The target was a putative glyoxalase/bleomycin resistance protein/dioxygenase superfamily member (a putative lactoylglutathione lyase) from Deinococcaceae, possibly a single domain of it.

Target sequence: MLRALETCLYADDLALAEPFYTEVLGLTLHSKVAGRHLFYQLEGSMLLIFSPAGLAQTNGVPSHSGKAGGHACLAIARDQTDGWEARLISHGLEVTRYAWGDRGESLYFHDPAGNVLELAPPSIWGILDA

Starting nanobody, numbered sequentially along the chain: EVQLVESGGGLVQPGGSLRLSCAASDYSSSINIMGWYRQAPGKGREFVAAISSSGITSYADSVKGRFTISRDNSKNTVYLQMNSLRAEDTAVYYCAAYSYSKSGKRYWGQGTQVTVSS

Folding the sequences together gives this model.
Amino acid sequence: MLRALETCLYADDLALAEPFYTEVLGLTLHSKVAGRHLFYQLEGSMLLIFSPAGLAQTNGVPSHSGKAGGHACLAIARDQTDGWEARLISHGLEVTRYAWGDRGESLYFHDPAGNVLELAPPSIWGILDA
Amino acid sequence: EVQLVESGGGLVQPGGSLRLSCAASDYSSSINIMGWYRQAPGKGREFVAAISSSGITSYADSVKGRFTISRDNSKNTVYLQMNSLRAEDTAVYYCAAYSYSKSGKRYWGQGTQVTVSS
Repeated sequence: MLRALETCLYADDLALAEPFYTEVLGLTLHSKVAGRHLFYQLEGSMLLIFSPAGLAQTNGVPSHSGKAGGHACLAIARDQTDGWEARLISHGLEVTRYAWGDRGESLYFHDPAGNVLELAPPSIWGILDA
Repeated sequence: EVQLVESGGGLVQPGGSLRLSCAASDYSSSINIMGWYRQAPGKGREFVAAISSSGITSYADSVKGRFTISRDNSKNTVYLQMNSLRAEDTAVYYCAAYSYSKSGKRYWGQGTQVTVSS
């Protein structure tokens, strides 16, 4: 059975992205290459932040490209929604909170590159969160 | 609208030091990230260093070990200590600021000239 291993987002300025993903979201930095990427360790998967300009260099694998305005959702426990909202607001983010009936709530915000990020419990998709 | 005012540029000999500063004013929200970019004649603007309000720093490889960024949050002022300056550091240095509440917008100063020449 396939599962998603990597999620890619694009950011022109990795110097703005790094404190956001590391400090605001509290993600563990796995590795980085200046001007090219930041790789973050998630639970069971990876979040990859690429600079489009840095991706123009080939290293023997197919290149890919994208622009800001992407979207990714990171899973949280359902009882963490209030705590995450308060944390995001405390850093000055504008947060939109949306209810999916009785399945849970999403928190929407933007990273510095303009990607739309979401924190949500798996229950919004009917996925059991162990 | 955020206003950024740089100071501290000038002419210096190779191996010398300069300290740049940039004060932010006219802002309605916290400034989350401040930094420095530079532009040499005939080149694009390139990243030099950045610092978050909690002190997370990043540096371009070309300046790492020689330049130190720091910030005074109470004044929304960022500093760049530039040591062991080289001719290739000659550029206009621009202060930049970013607030998470102003998603997608980066504010720029007018720039300060740094010239490294014997």

All structures and binding outcomes here were predicted by computation, and none was measured.

The first variant was Y100N+G104V, in the binder's CDR3. Y100 had packed against target F20, V24, H91, L93 and P112, while G104 grazed P112. This variant probably bound the target far worse than the starting design. No reliable pose emerged. Losing an aromatic ring from a largely hydrophobic pocket was a plausible cause, though the two substitutions were not separated.

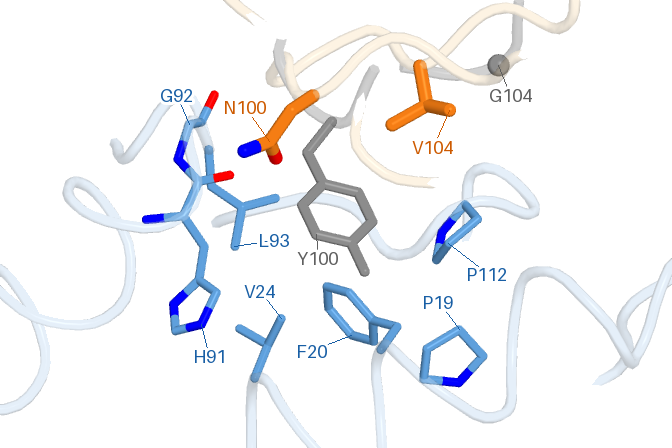
Y100N+G104V overlaid on the earlier pose near target F20, H91 and P112, with old side chains gray, new ones orange and target residues blue. Dashes in these pictures mark polar contacts in a single prediction; the text counts only contacts that most of the models share.

N32Y+I33F changed CDR1, where N32 had hydrogen-bonded to the backbone of target H91 and I33 had rested on target L16 and P19. As a variant of the running best, still the starting design, it was predicted to be a much weaker binder. Y32 reached target P19, F20 and V24, but F33 kept only L16, and binder Y100 lost target V24. The two new rings may have crowded out established contacts.

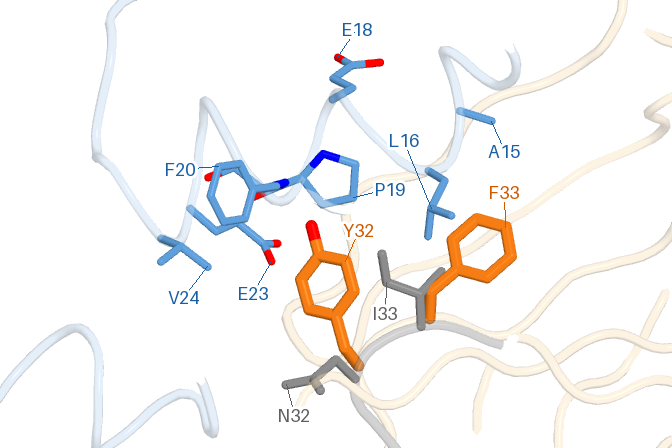
N32Y+I33F beside target L16, P19, F20 and V24.

I33V shortened the binder side chain lying on target L16 and P19. With I33V applied, predicted binding was enhanced, and this became the running best. V33 kept both contacts. Binder Y100 gained a hydrogen bond to the backbone of target F20 and binder S54 packed against target E23, although binder N32 lost its hydrogen bond. One carbon less seemingly let the neighboring loops settle better.

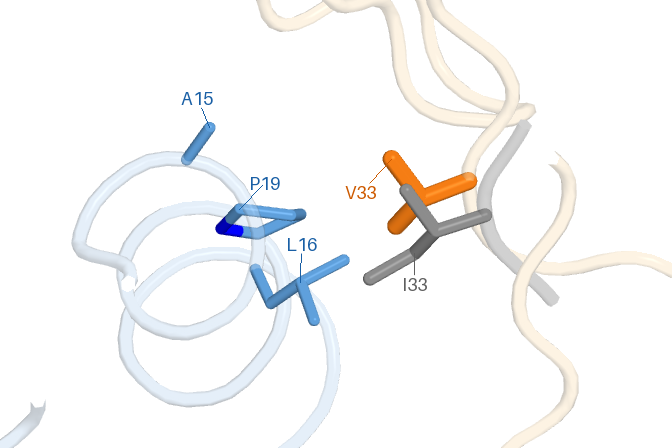
I33V beside target L16 and P19.

I56L+T57L altered CDR2, where I56 had contacted target E18, P19 and T22, and T57 had brushed target E18 and K32. Once the pair was introduced, the modelled interaction strengthened, and both substitutions were carried forward. L56 traded P19 for E23, while L57 hardly reached K32. Binder R106 gained packing on target L16, though binder S54 and S58 lost some packing. Leucine's branching may have suited the target helix better, but neither substitution was tested alone.

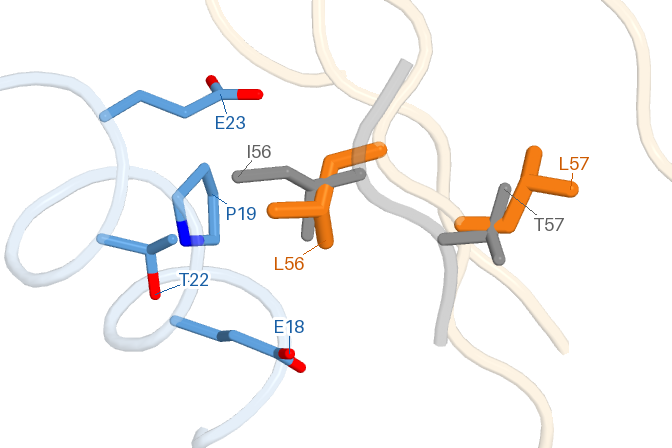
I56L+T57L near target E18, P19, T22 and E23.

R106E reversed the charge of a CDR3 residue that had formed a salt bridge with target D13 and leaned on target L16. Introducing it lowered predicted binding. E106 made neither contact and put a negative charge close to D13, so attraction had probably turned into repulsion.

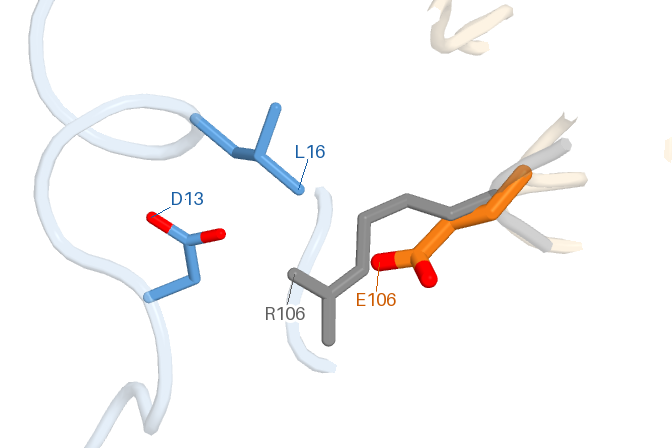
R106E near target D13 and L16.

Y98W+S101H+R106N changed three CDR3 residues. Y98 had touched target L16 and P112, S101 had shared a backbone hydrogen bond with target G92, and R106 had paired with target D13. In the modelled complex, this variant bound far less favorably than the running best. W98 retained only L16, H101 touched target E94 instead of G92, and N106 formed no salt bridge. Binder Y100 also lost target H91, suggesting that the loop had loosened at several points.

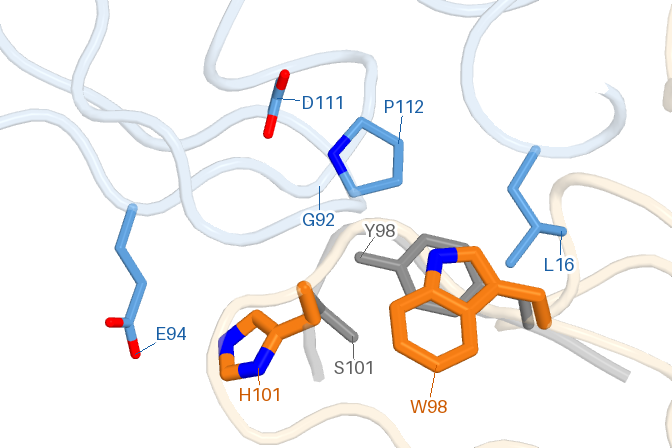
Y98W and S101H near target L16, G92, E94 and P112.

In L56S+S58D+S101R, the replaced residues were L56, which had covered target E18, T22 and E23, S58, which had skimmed target A15 and E18, and S101, which had bonded to target G92. The variant probably bound much worse. S56 hydrogen-bonded to E23, and D58 formed a salt bridge with target K32 but sat near the like-charged E18. R101 lost the G92 bond, and binder Y100 lost its bond to target F20. The new polar contacts apparently could not repay those losses and the missing leucine packing.

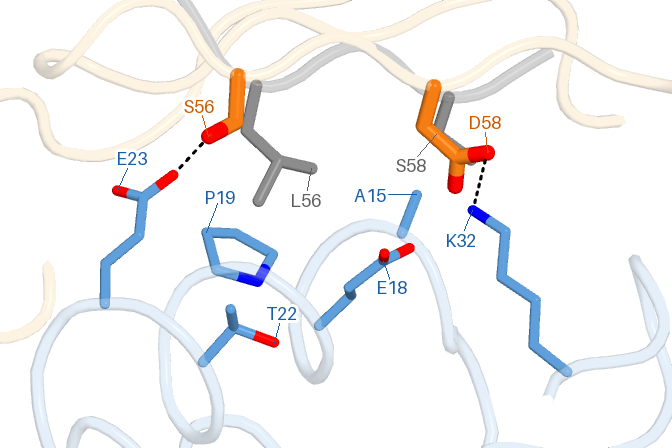
L56S and S58D near target E18, T22, E23 and K32.

V33G+S52N+L56Y involved three binder residues facing one target helix: V33 on L16 and P19, S52 on P19 and hydrogen-bonded to E23, and L56 on E18, T22 and E23. Compared with the running best, it was a far weaker binder in the prediction. It had no dependable pose. Glycine may have left a gap while the larger residues crowded the helix.

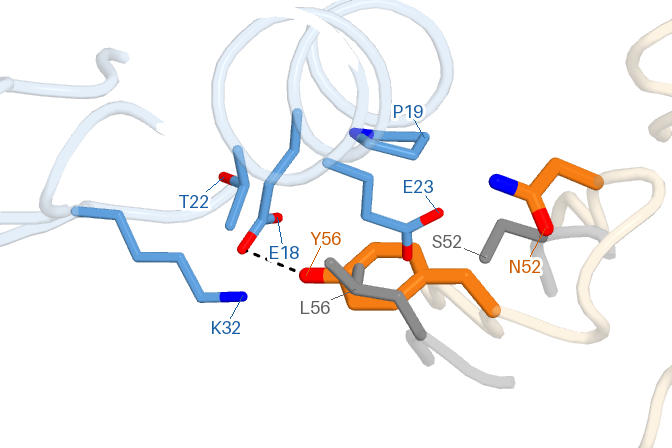
S52N and L56Y near target P19, T22 and E23.

L57T+S103G+G104T acted at the edge of the interface. L57 had only grazed target K32, S103 target H110 and D111, and G104 target P112. With these applied, binding was predicted to improve, and the variant became the running best. The restored T57 made no lasting contact, G103 brushed P112, and T104 packed against target A113. That added contact might have helped, as might glycine's flexibility, but their contributions were not isolated.

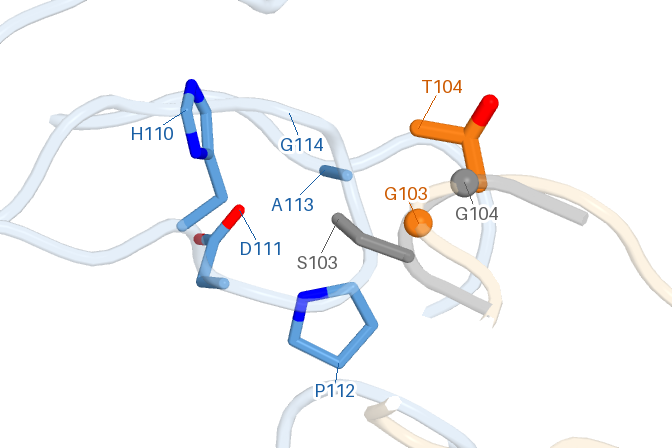
S103G and G104T near target D111, P112 and A113.

Y100N was then made alone. Binder Y100 had filled the pocket of target F20, V24, H91, L93 and P112 and hydrogen-bonded to the F20 backbone. Once asparagine was introduced, the predicted interaction weakened drastically, leaving no credible pose. This substitution was therefore damaging by itself, most likely because a short polar side chain could neither fill the pocket nor reach that backbone.

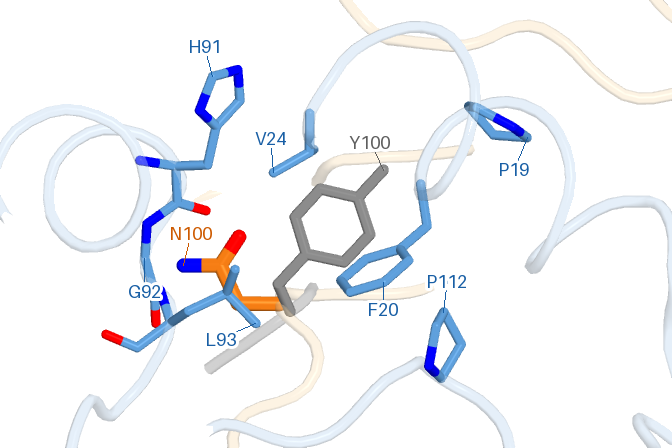
Y100N overlaid on the earlier pose near target F20, V24, H91, L93 and P112.

L56M+Y98L+Y100K replaced the binder's leucine on target E18, T22 and E23, its tyrosine on target L16 and P112, and its pocket tyrosine. Introducing these sharply lowered predicted binding, and the binder could not be placed with confidence. Lysine would have brought a charge into a mostly nonpolar pocket, though the other substitutions may also have contributed.

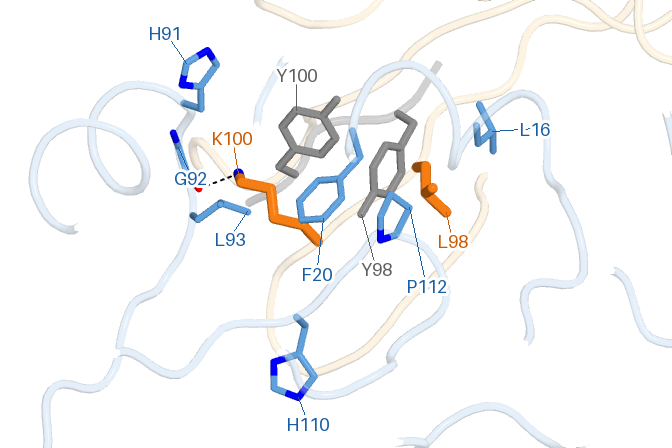
Y98L and Y100K near target L16, F20, L93 and P112.

S52E+L56K+Y59P changed CDR2. S52 had hydrogen-bonded to target E23, L56 had packed along the same helix, and Y59 had barely reached target A34. In the computed complex, the variant bound much less favorably than the running best. Its pose was uncertain. Glutamate could have repelled E23 and proline could have distorted the binder's backbone, but no contacts were available to confirm either.

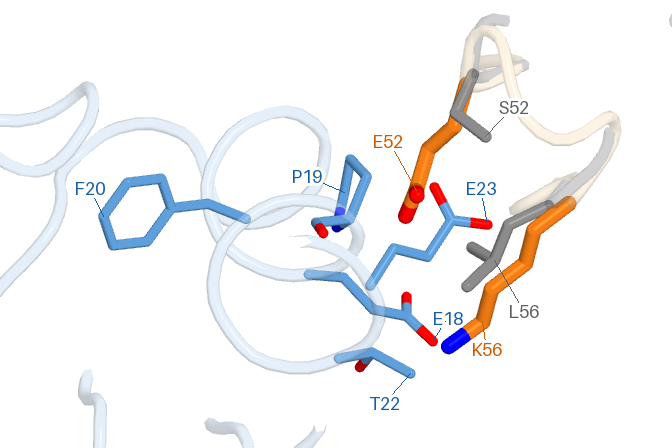
S52E and L56K overlaid on the earlier pose near target E18, P19 and E23.

V33Y+S54N replaced the binder's valine on target L16 and P19 and a serine that had hydrogen-bonded to target E23. This variant probably bound far worse. Y33 touched only L16, N54 met E23 without a hydrogen bond, and binder Y100 lost its bond to target F20. As with F33 earlier, the ring missed P19, suggesting that this spot lacked room for an aromatic residue.

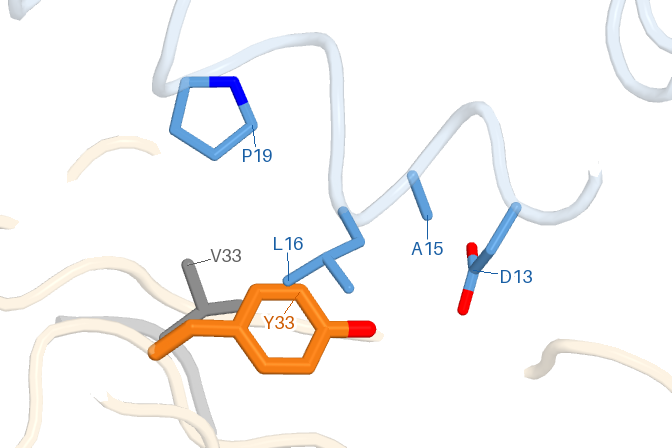
V33Y beside target L16 and P19.

Y100R+R106W exchanged the binder's pocket tyrosine and the arginine that had paired with target D13. As a variant of the running best, it was expected to be a much weaker binder. No trustworthy pose was found. Arginine was probably a poor match for the hydrophobic pocket, and tryptophan had no charge to offer D13.

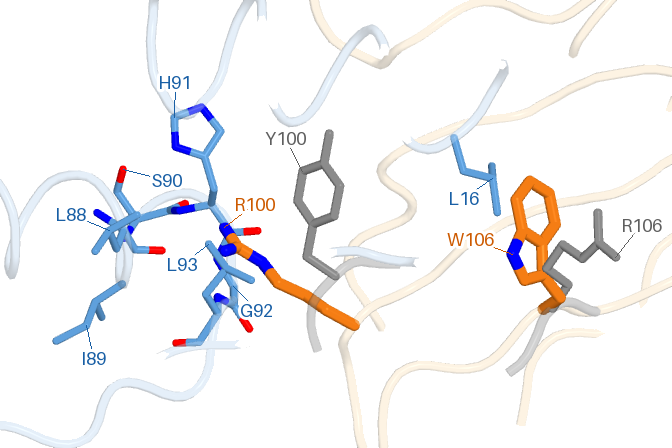
Y100R+R106W overlaid on the earlier pose near target L16, H91 and L93.

N32L+Y98V+T104A spanned CDR1 and CDR3. N32 had lightly touched target H91, Y98 had bridged target L16 and P112, and T104 had rested on target A113. With these applied, computed binding was greatly reduced, and no convincing pose remained. Valine was probably too short to span the same gap as tyrosine, although the individual effects were unresolved.

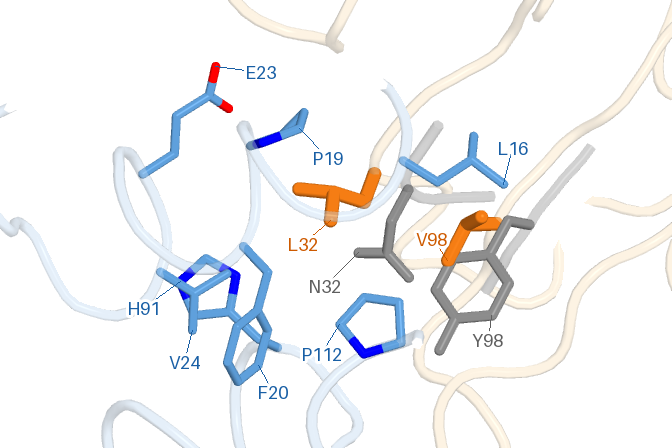
N32L and Y98V near target L16, H91 and P112.

S52G+L56F changed the CDR2 serine that had touched target P19 and bonded to E23, along with the leucine on target E18, T22 and E23. Once the pair was introduced, the modelled interaction weakened greatly. F56 kept leucine's contacts and added P19, but binder residues 52 and 54 both lost their hydrogen bonds to E23, and binder Y100 lost its bond to target F20. Broader packing apparently did not make up for those bonds.

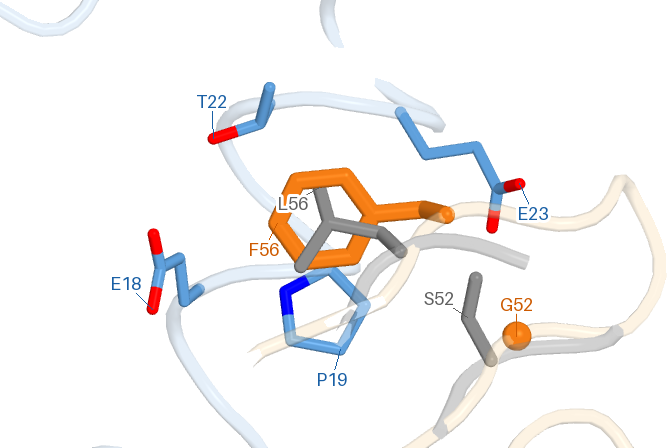
S52G+L56F near target E18, P19, T22 and E23.

The best design overall carried I33V+I56L+S103G+G104T, with position 57 back at threonine. It was predicted to bind far better than the starting nanobody, with a confidently modelled interface.

Final sequence: EVQLVESGGGLVQPGGSLRLSCAASDYSSSINVMGWYRQAPGKGREFVAAISSSGLTSYADSVKGRFTISRDNSKNTVYLQMNSLRAEDTAVYYCAAYSYSKGTKRYWGQGTQVTVSS

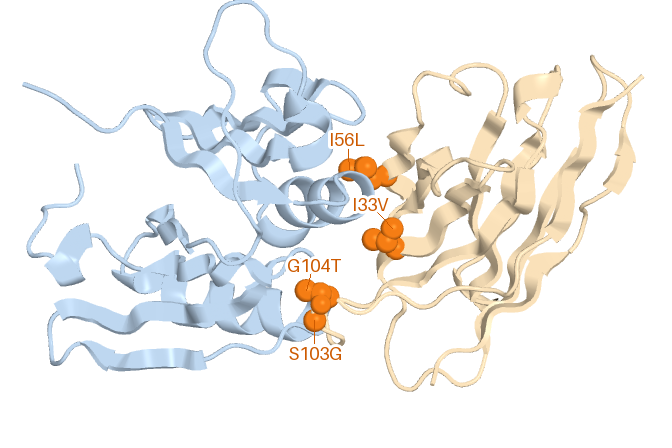
The final complex, with the target pale blue, the binder pale orange and side chains that differ from the start as orange spheres.

On this target, the predictions favored a tyrosine at binder position 100, filling the pocket of target F20, V24, H91, L93 and P112 and bonding to the F20 backbone. They also favored a positive residue at binder 106 opposite target D13, and a compact valine at binder 33 on target L16 and P19. Single substitutions supported each of these three preferences.

Combined substitutions gave less direct support for binder Y98 across target L16 and P112, binder S52 and S54 as small hydrogen-bond donors to target E23, binder L56 along the same helix, and binder T104 on target A113. In the framework, Y37 bonded to target D13 and F47 packed against target A15, but neither was varied.

The predictions argued against asparagine or a charged residue at binder 100, an acid at 106, and aromatic rings at 33. New contacts tended not to pay when they came at the cost of the hydrogen bonds to target E23 and F20.